# Shaping a minibinder against an actinomycete protein

The target is an NADPH-dependent FMN reductase-like domain-containing protein from Actinomycetes. Its site combines loops, helices and strands, with hydrophobic patches bordered by charged residues.

Target sequence: MAETLRVGVLVGSTRPARRARAVAEWICAGPEAGELALDLTVVDLEEVGLPMLAEPDPPAFGRYALEHTKAWAELVAGFDAYVLVSPEYNHSTTAVLKNALDHLYAEWQDKAVAFAGYGTGGGVRAVEHLRGITAELGMAGVGPQVALDLFEDFDDQGRCRPRARQEEARRRMLTGLARWGRSLRSLRSTPDTLDGERPRLHSPAENAEASAAVERLIETLQGGGETVDADEYDRMFAEDILWGSPYGRTLAGYAPLNAIHHKLMAKRVAPPSRFEPVQVLAPAPGVAVAHIRRRALPDGTDEPGFSEMAMYVLIKRHGTWWLAAAQNTPIADPPGSAQLERKPGEGQDEGR

Starting minibinder: MLRINDDDSPIKRALKDAIIDLQRNNGLTDDEIPDEVFDYLIDGDDDGDEDDNDALFDALLAFIRSIDTDDPDGRRISYRLRSILMNL

Predicted structure:
Amino acid sequence: MAETLRVGVLVGSTRPARRARAVAEWICAGPEAGELALDLTVVDLEEVGLPMLAEPDPPAFGRYALEHTKAWAELVAGFDAYVLVSPEYNHSTTAVLKNALDHLYAEWQDKAVAFAGYGTGGGVRAVEHLRGITAELGMAGVGPQVALDLFEDFDDQGRCRPRARQEEARRRMLTGLARWGRSLRSLRSTPDTLDGERPRLHSPAENAEASAAVERLIETLQGGGETVDADEYDRMFAEDILWGSPYGRTLAGYAPLNAIHHKLMAKRVAPPSRFEPVQVLAPAPGVAVAHIRRRALPDGTDEPGFSEMAMYVLIKRHGTWWLAAAQNTPIADPPGSAQLERKPGEGQDEGR
Amino acid sequence: MLRINDDDSPIKRALKDAIIDLQRNNGLTDDEIPDEVFDYLIDGDDDGDEDDNDALFDALLAFIRSIDTDDPDGRRISYRLRSILMNL
């Protein structure tokens, strides 16, 4: 099952008597969100309140000067896909929706978009114009759409009360959005690199999830050490974990490692230690590679007893992250540390 | 007399280096090296019999705990020895 897809449902009208908010809420209220693992967020352009576009550079350059543009870019970047809700104004979409789309460029690229029009003709002319606009922005338009009739799909109080066939249209639209949205999220996570080119592996969303997994690993290592609990220390270890000693020995498997950790903890061999993340990379979805520094913290002094750099490889299985491999490397003492002057301070003494 | 041999395993070399460091900086004499540690360094099988490793482990741990950690060199070497012991 794919992870939850983050979907922005844009309310594309700001008039007081608008129906667009009710349409957005109807889209979000259906069973499809749960069935398709969609995280639907209503983005009301009236509440966003974008001024008319006044950026000095074209948005395609990615050099936004105005604070409201930067805030809008950050919000938009947080979604994997969109639904645009629009009435038909003067044969087309609304000025407010066009303005919101016009403010950005890269943030729309390679994302799926679906359309929900409304009006006496179902808003279909607005949607046709939006398909051209979103195509120019590098978005993939989902074929099935919602087209609500102003008289048949709303009650006399303006509440969205669609006919049964409109629920099927919503289902088809959101099903297509989920499929295309996940495919394009995968595309964005694997940069288009020509054969032989050095790829860029960094992905902000994947790195955020990987960093969170590494922090949980650090918590179990830190907590297990502090409570002298080898099972907590090893809690995230994969069954067939590979473990490399700083002295060239390798071990494989949870069971022999756990036995060693029980013995060492029963004998209180290790001094208190602090585990600090240095750098985390998510080279693929569900994979994390991290450099972690371990510092022994001797009895109330600033002098480190020893320091190690570890490389950890984590992998996600069925929603859970596991430590698949570790390689430990000692950090050597500086040469001539007894002869080097040290700056006054806490982090500092000798040994170093 | 301890010396580094070309065929020593990396962990045996690390232990020898730490003991030699104690001899040079803290005045450790050969007689102060626990017998189990000395035997390992001279004759020990790095592919480790489990029973021999337990005796070595306990002797080395007791030795580490005897090092004067108020002395900066003793403290530094003590923690190096703990890292070695964790990986024997």

Nothing here is measured in a laboratory: every structure and every outcome is a computational prediction.

Binder residues run from 1 to 88, and all higher numbers belong to the target. Each mutant is compared with the parent sequence, meaning the best design so far.

## Helices 1, 3 and 4 and a connecting loop

Problem: P10 in helix 1 rests against target Y247, and R80 in helix 4 forms a salt bridge with target D333. Does predicted binding go down after P10->W + R80->H?

Solution: Yes, sharply, and the parent sequence stays. The binder can no longer be placed reliably. Tryptophan's bulk or the loss of arginine's charge could be responsible, but the pair does not separate them.

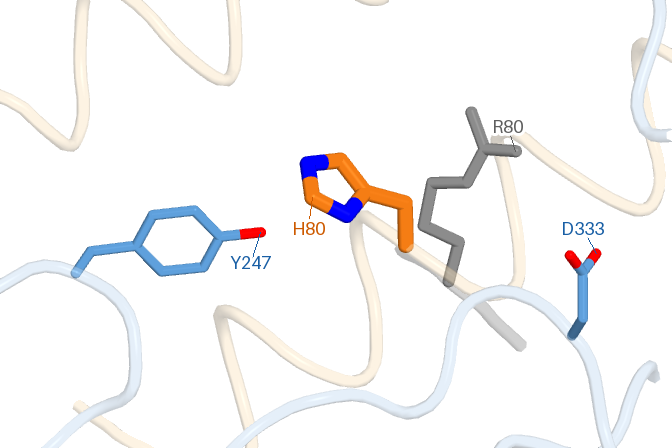
R80->H with target Y247 and D333, showing the old side chain in gray, the new one in orange and target residues in blue. Throughout, dashed lines are the polar contacts of just the one model drawn; some don't hold up in repeat predictions, and the text doesn't count them.

Problem: Neither D45, in a loop, nor N53, in helix 3, holds a lasting target contact. What verdict would you give D45->S + N53->H?

Solution: Favourable; predicted binding goes up, and this mutant becomes the parent sequence. H53 only grazes K263, and S45 has no regular partner. Elsewhere, R75 gains a salt bridge to D299, Y79 meets E303 and R82 meets F306, while F57 leaves V269. The benefit may be indirect, and neither mutation can claim it alone.

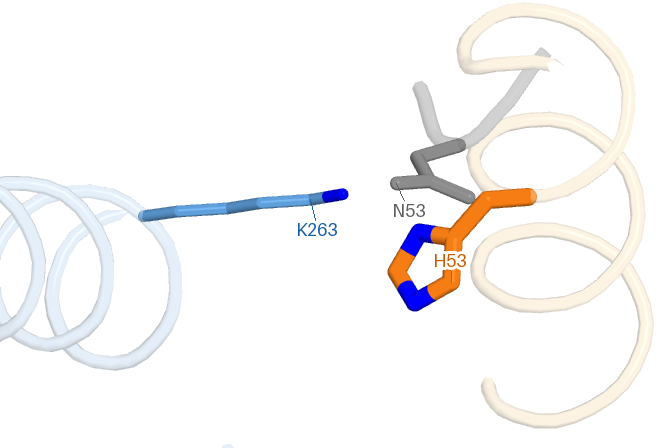
N53->H with target K263.

## Helix 4 and the C-terminus

Problem: R80 now hydrogen-bonds to the backbone of D333. Is R80->Q affinity-enhancing, affinity-reducing or neutral?

Solution: Affinity-reducing in the prediction, so it is dropped. Glutamine merely brushes Y247, and both R75 and Y79 lose E303. Arginine's long reach probably helps hold the helix in position.

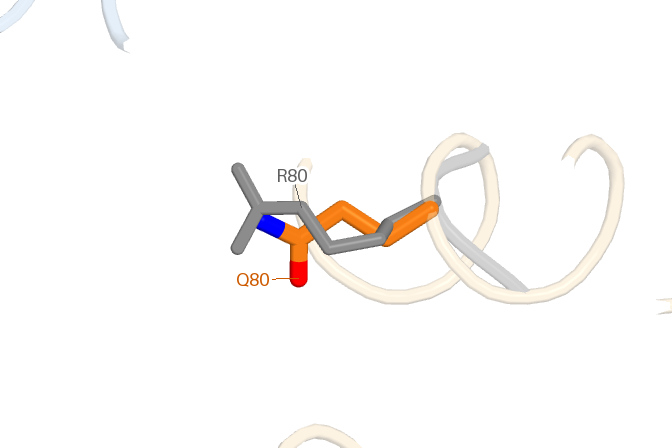
R80->Q, with the old binder laid onto the new pose and no target residue near enough to draw.

Problem: S83 hydrogen-bonds to Y247 and lies against F306. Does binding fall after S83->M?

Solution: Yes, modelled binding falls, and serine stays. Methionine touches F306 and P330 but gives up the hydrogen bond, and the R75–D299 and N87–S245 links also go. A longer side chain seems to disturb its neighbours' fit.

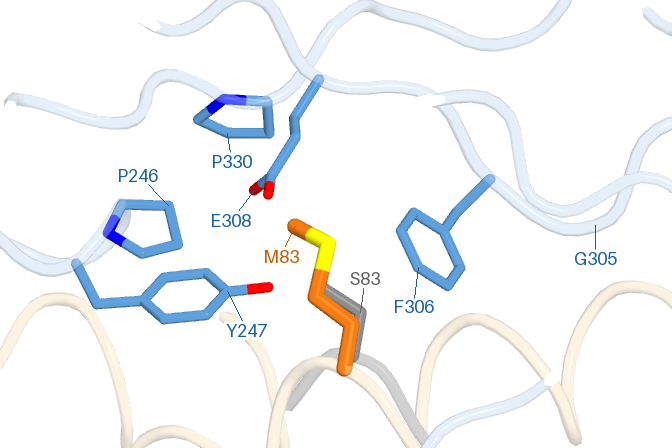
S83->M with target Y247, F306 and P330.

Problem: M86 nestles among L264, V269, A270 and F306. How would you judge M86->R?

Solution: Very unfavourable; predicted binding drops steeply, and methionine stays. The binder shifts, and arginine pairs with E308 but loses V269 and A270 and approaches the positive R294. One salt bridge apparently cannot pay for placing a charge in a greasy patch beside a like charge.

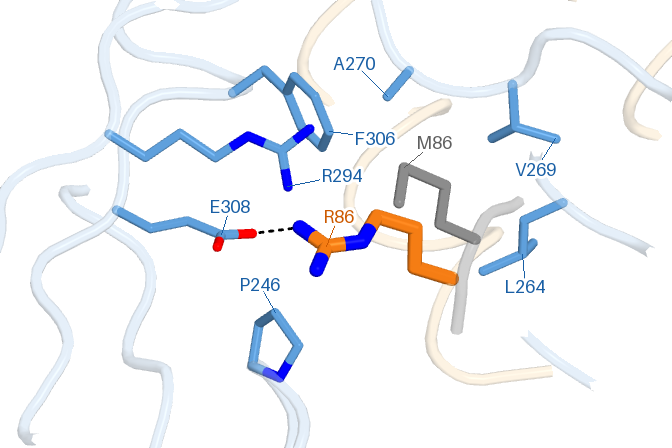
M86->R with target L264, V269, A270, R294, F306 and E308.

Problem: R76 only skims E303 and G305. How would you classify the effect of R76->Y on affinity?

Solution: Strongly affinity-reducing, as computed, so arginine stays. No dependable bound arrangement emerges. The faint original contacts do not explain so large an effect.

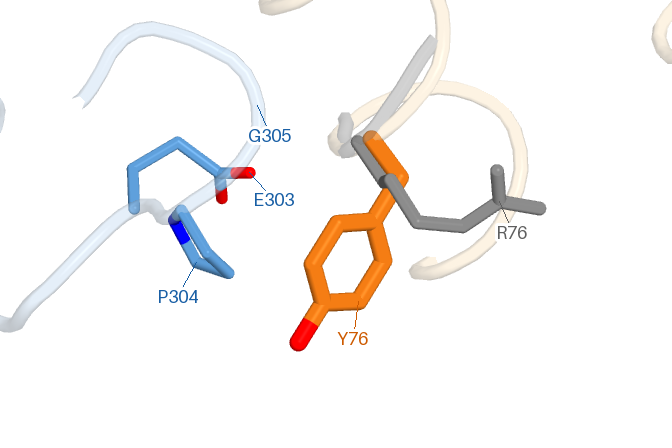
R76->Y laid onto the parent sequence's pose, with target E303, P304 and G305.

Problem: L88, the binder's terminal residue, lightly touches R249. Does L88->Y lower binding?

Solution: Yes, expected binding declines, and leucine stays. The backbone of Y88 hydrogen-bonds to R249, but the binder moves, parting R75 and Y79 from E303 and R82 from F306. Those losses plausibly outweigh the new bond and some added packing.

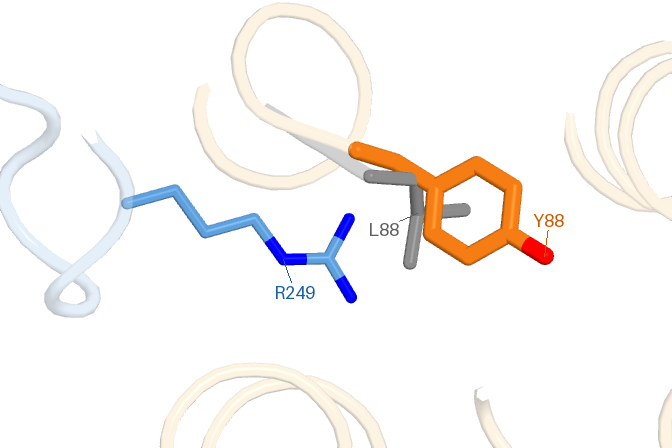
L88->Y with target R249, the old binder laid onto the new pose.

Problem: Y79 lies across P271, P298, E303 and G305. What is your verdict on Y79->R?

Solution: Unfavourable by a wide margin in predicted binding, so tyrosine stays. In a shifted pose, arginine touches G305 and F306 but neither proline. Aromatic rings stack well on prolines, which may be what this position needs.

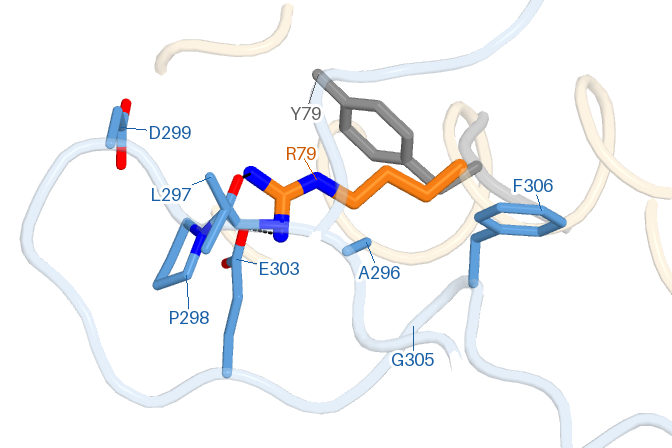
Y79->R with target P298, E303, G305 and F306.

Problem: R75 forms salt bridges with D299 and E303. Does R75->F enhance affinity, reduce it or leave it alone?

Solution: It greatly reduces predicted affinity and is discarded. The binder's placement becomes uncertain. Phenylalanine cannot pair with the acidic loop, so an anchor has probably been removed.

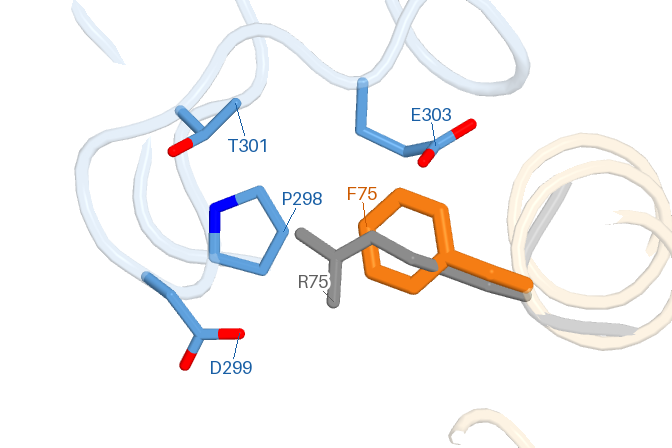
R75->F laid onto the parent sequence's pose, with target P298, D299, T301 and E303.

## Helix 1 and the target's acidic loop

Problem: In helix 1, I11 leans on Y247, while I20 has no consistent target contact. Does binding go down after I11->L + I20->A?

Solution: No, predicted binding stays about level, and the parent sequence is unchanged. L11 still meets Y247, and A20 remains unengaged. A similar hydrophobic side chain appears to serve equally well against this ring.

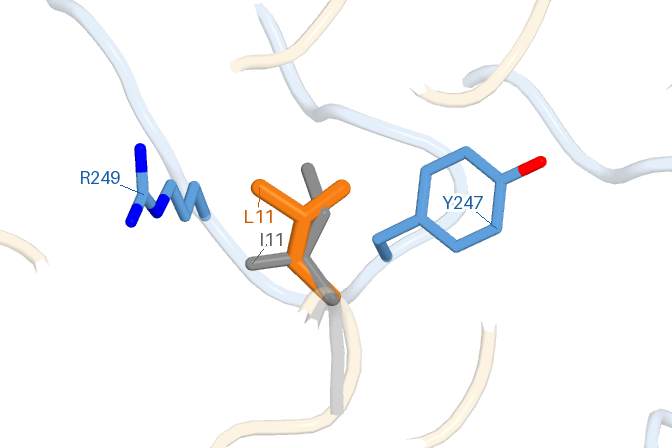
I11->L with target Y247 and R249.

Problem: I20 lacks a regular target partner, whereas R75 pairs with D299 and E303. What verdict fits I20->R + R75->M?

Solution: Unfavourable; computed binding goes down, and neither mutation is kept. R20 finds no lasting partner, and M75 rests on P298 without either salt bridge. Lost charge at 75 is the likely cause, consistent with R75->F, although R20 may contribute.

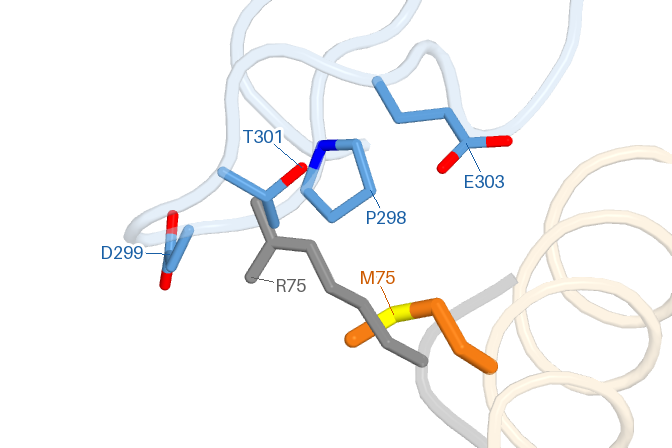
R75->M with target P298, D299, T301 and E303.

## Helix 4 and the loop facing target R249

Problem: S83 contacts Y247 and F306, and L85 sits against V269. Would you class S83->E + L85->I as enhancing, reducing or neutral?

Solution: Strongly reducing for modelled affinity, so both mutations are dropped. I85 keeps V269, and E83 still hydrogen-bonds to Y247, but it presses against the negative E308, and R75 loses its salt bridges. Repulsion added to bulk is a plausible reason, though neither mutation is tested alone.

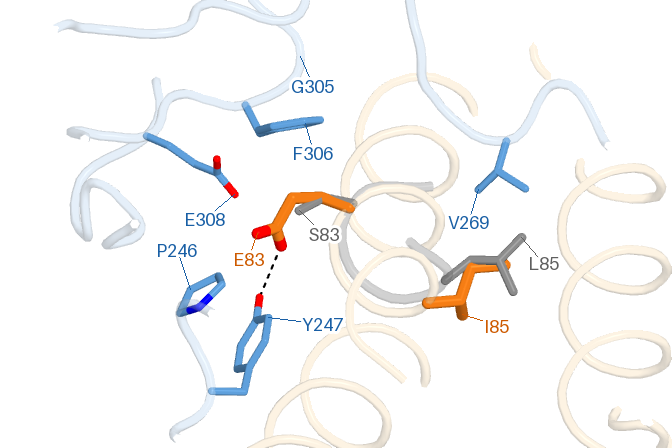
S83->E + L85->I with target Y247, V269, F306 and E308.

Problem: N87 hydrogen-bonds to S245 and lies along S245, P246 and Y247. Does binding go down after N87->Y?

Solution: No, predicted binding goes up instead, and this mutant becomes the parent sequence. Tyrosine keeps those neighbours, reaches N328 and E308, and hydrogen-bonds to E308. Its ring probably fills spare room while its neutral hydroxyl suits the acid. S83 loses its bond to Y247, suggesting that bond is dispensable.

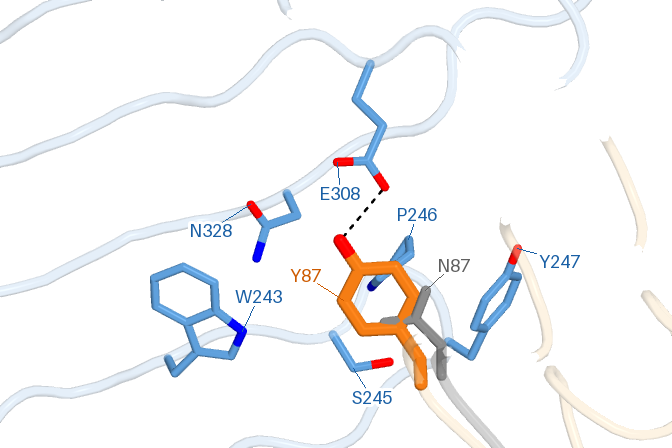
N87->Y with target S245, P246, Y247, E308 and N328.

Problem: Loop residue D47 forms a salt bridge with R249, and Y79 covers P271, P298, E303, G305 and F306. How would you judge D47->E + Y79->E?

Solution: Very unfavourable; expected binding falls a long way, and the parent sequence stands. E47 loses the salt bridge, and E79 touches only P304 and G305. Losing the ring probably hurts, as with Y79->R, and the acidic loop may repel glutamate, but D47->E could share the blame.

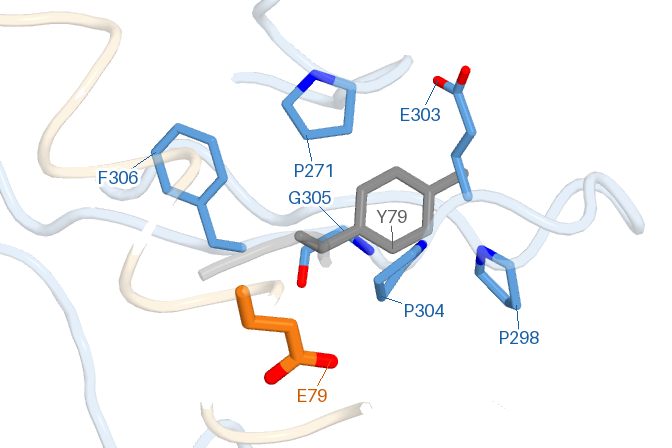
Y79->E with target P271, P298, E303, P304 and G305.

## The whole interface

The best design overall carries D45->S + N53->H + N87->Y. It is predicted to bind far better than the starting design, with a confidently modelled interface.

Final sequence: MLRINDDDSPIKRALKDAIIDLQRNNGLTDDEIPDEVFDYLIDGSDDGDEDDHDALFDALLAFIRSIDTDDPDGRRISYRLRSILMYL

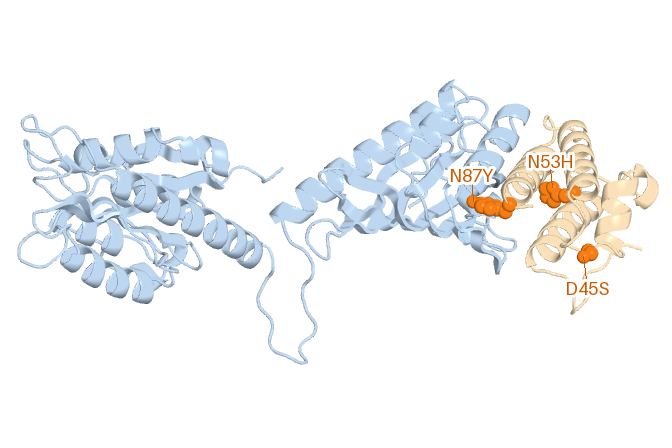
The final complex, with the target pale blue, the binder pale orange and side chains that differ from the start as orange spheres.

The predictions favour an interface carried by helix 4. It places arginine at 75 against target D299 and E303, an aromatic ring at 79 against P271 and P298, and hydrophobic methionine at 86 among L264, V269, A270 and F306. Position 83 does best with small serine, while 87 has room for a tyrosine that reaches E308. Arginines at 76 and 80 and leucine at 88 are worth keeping despite their sparse contacts.

Around this core, binder P10, I11, A14 and I84 surround target Y247, and F57, L61 and L85 cover V269. Binder D47, D54 and D58 pair with R249, K263 and K267, respectively, although these supporting positions are not tested singly.

The predictions argue against bulk or negative charge at 83, charged replacements at 79 or 86, and trading the positive charge at 75 for a hydrophobic group. They favour adding contacts in ways that leave helix 4 seated as it is.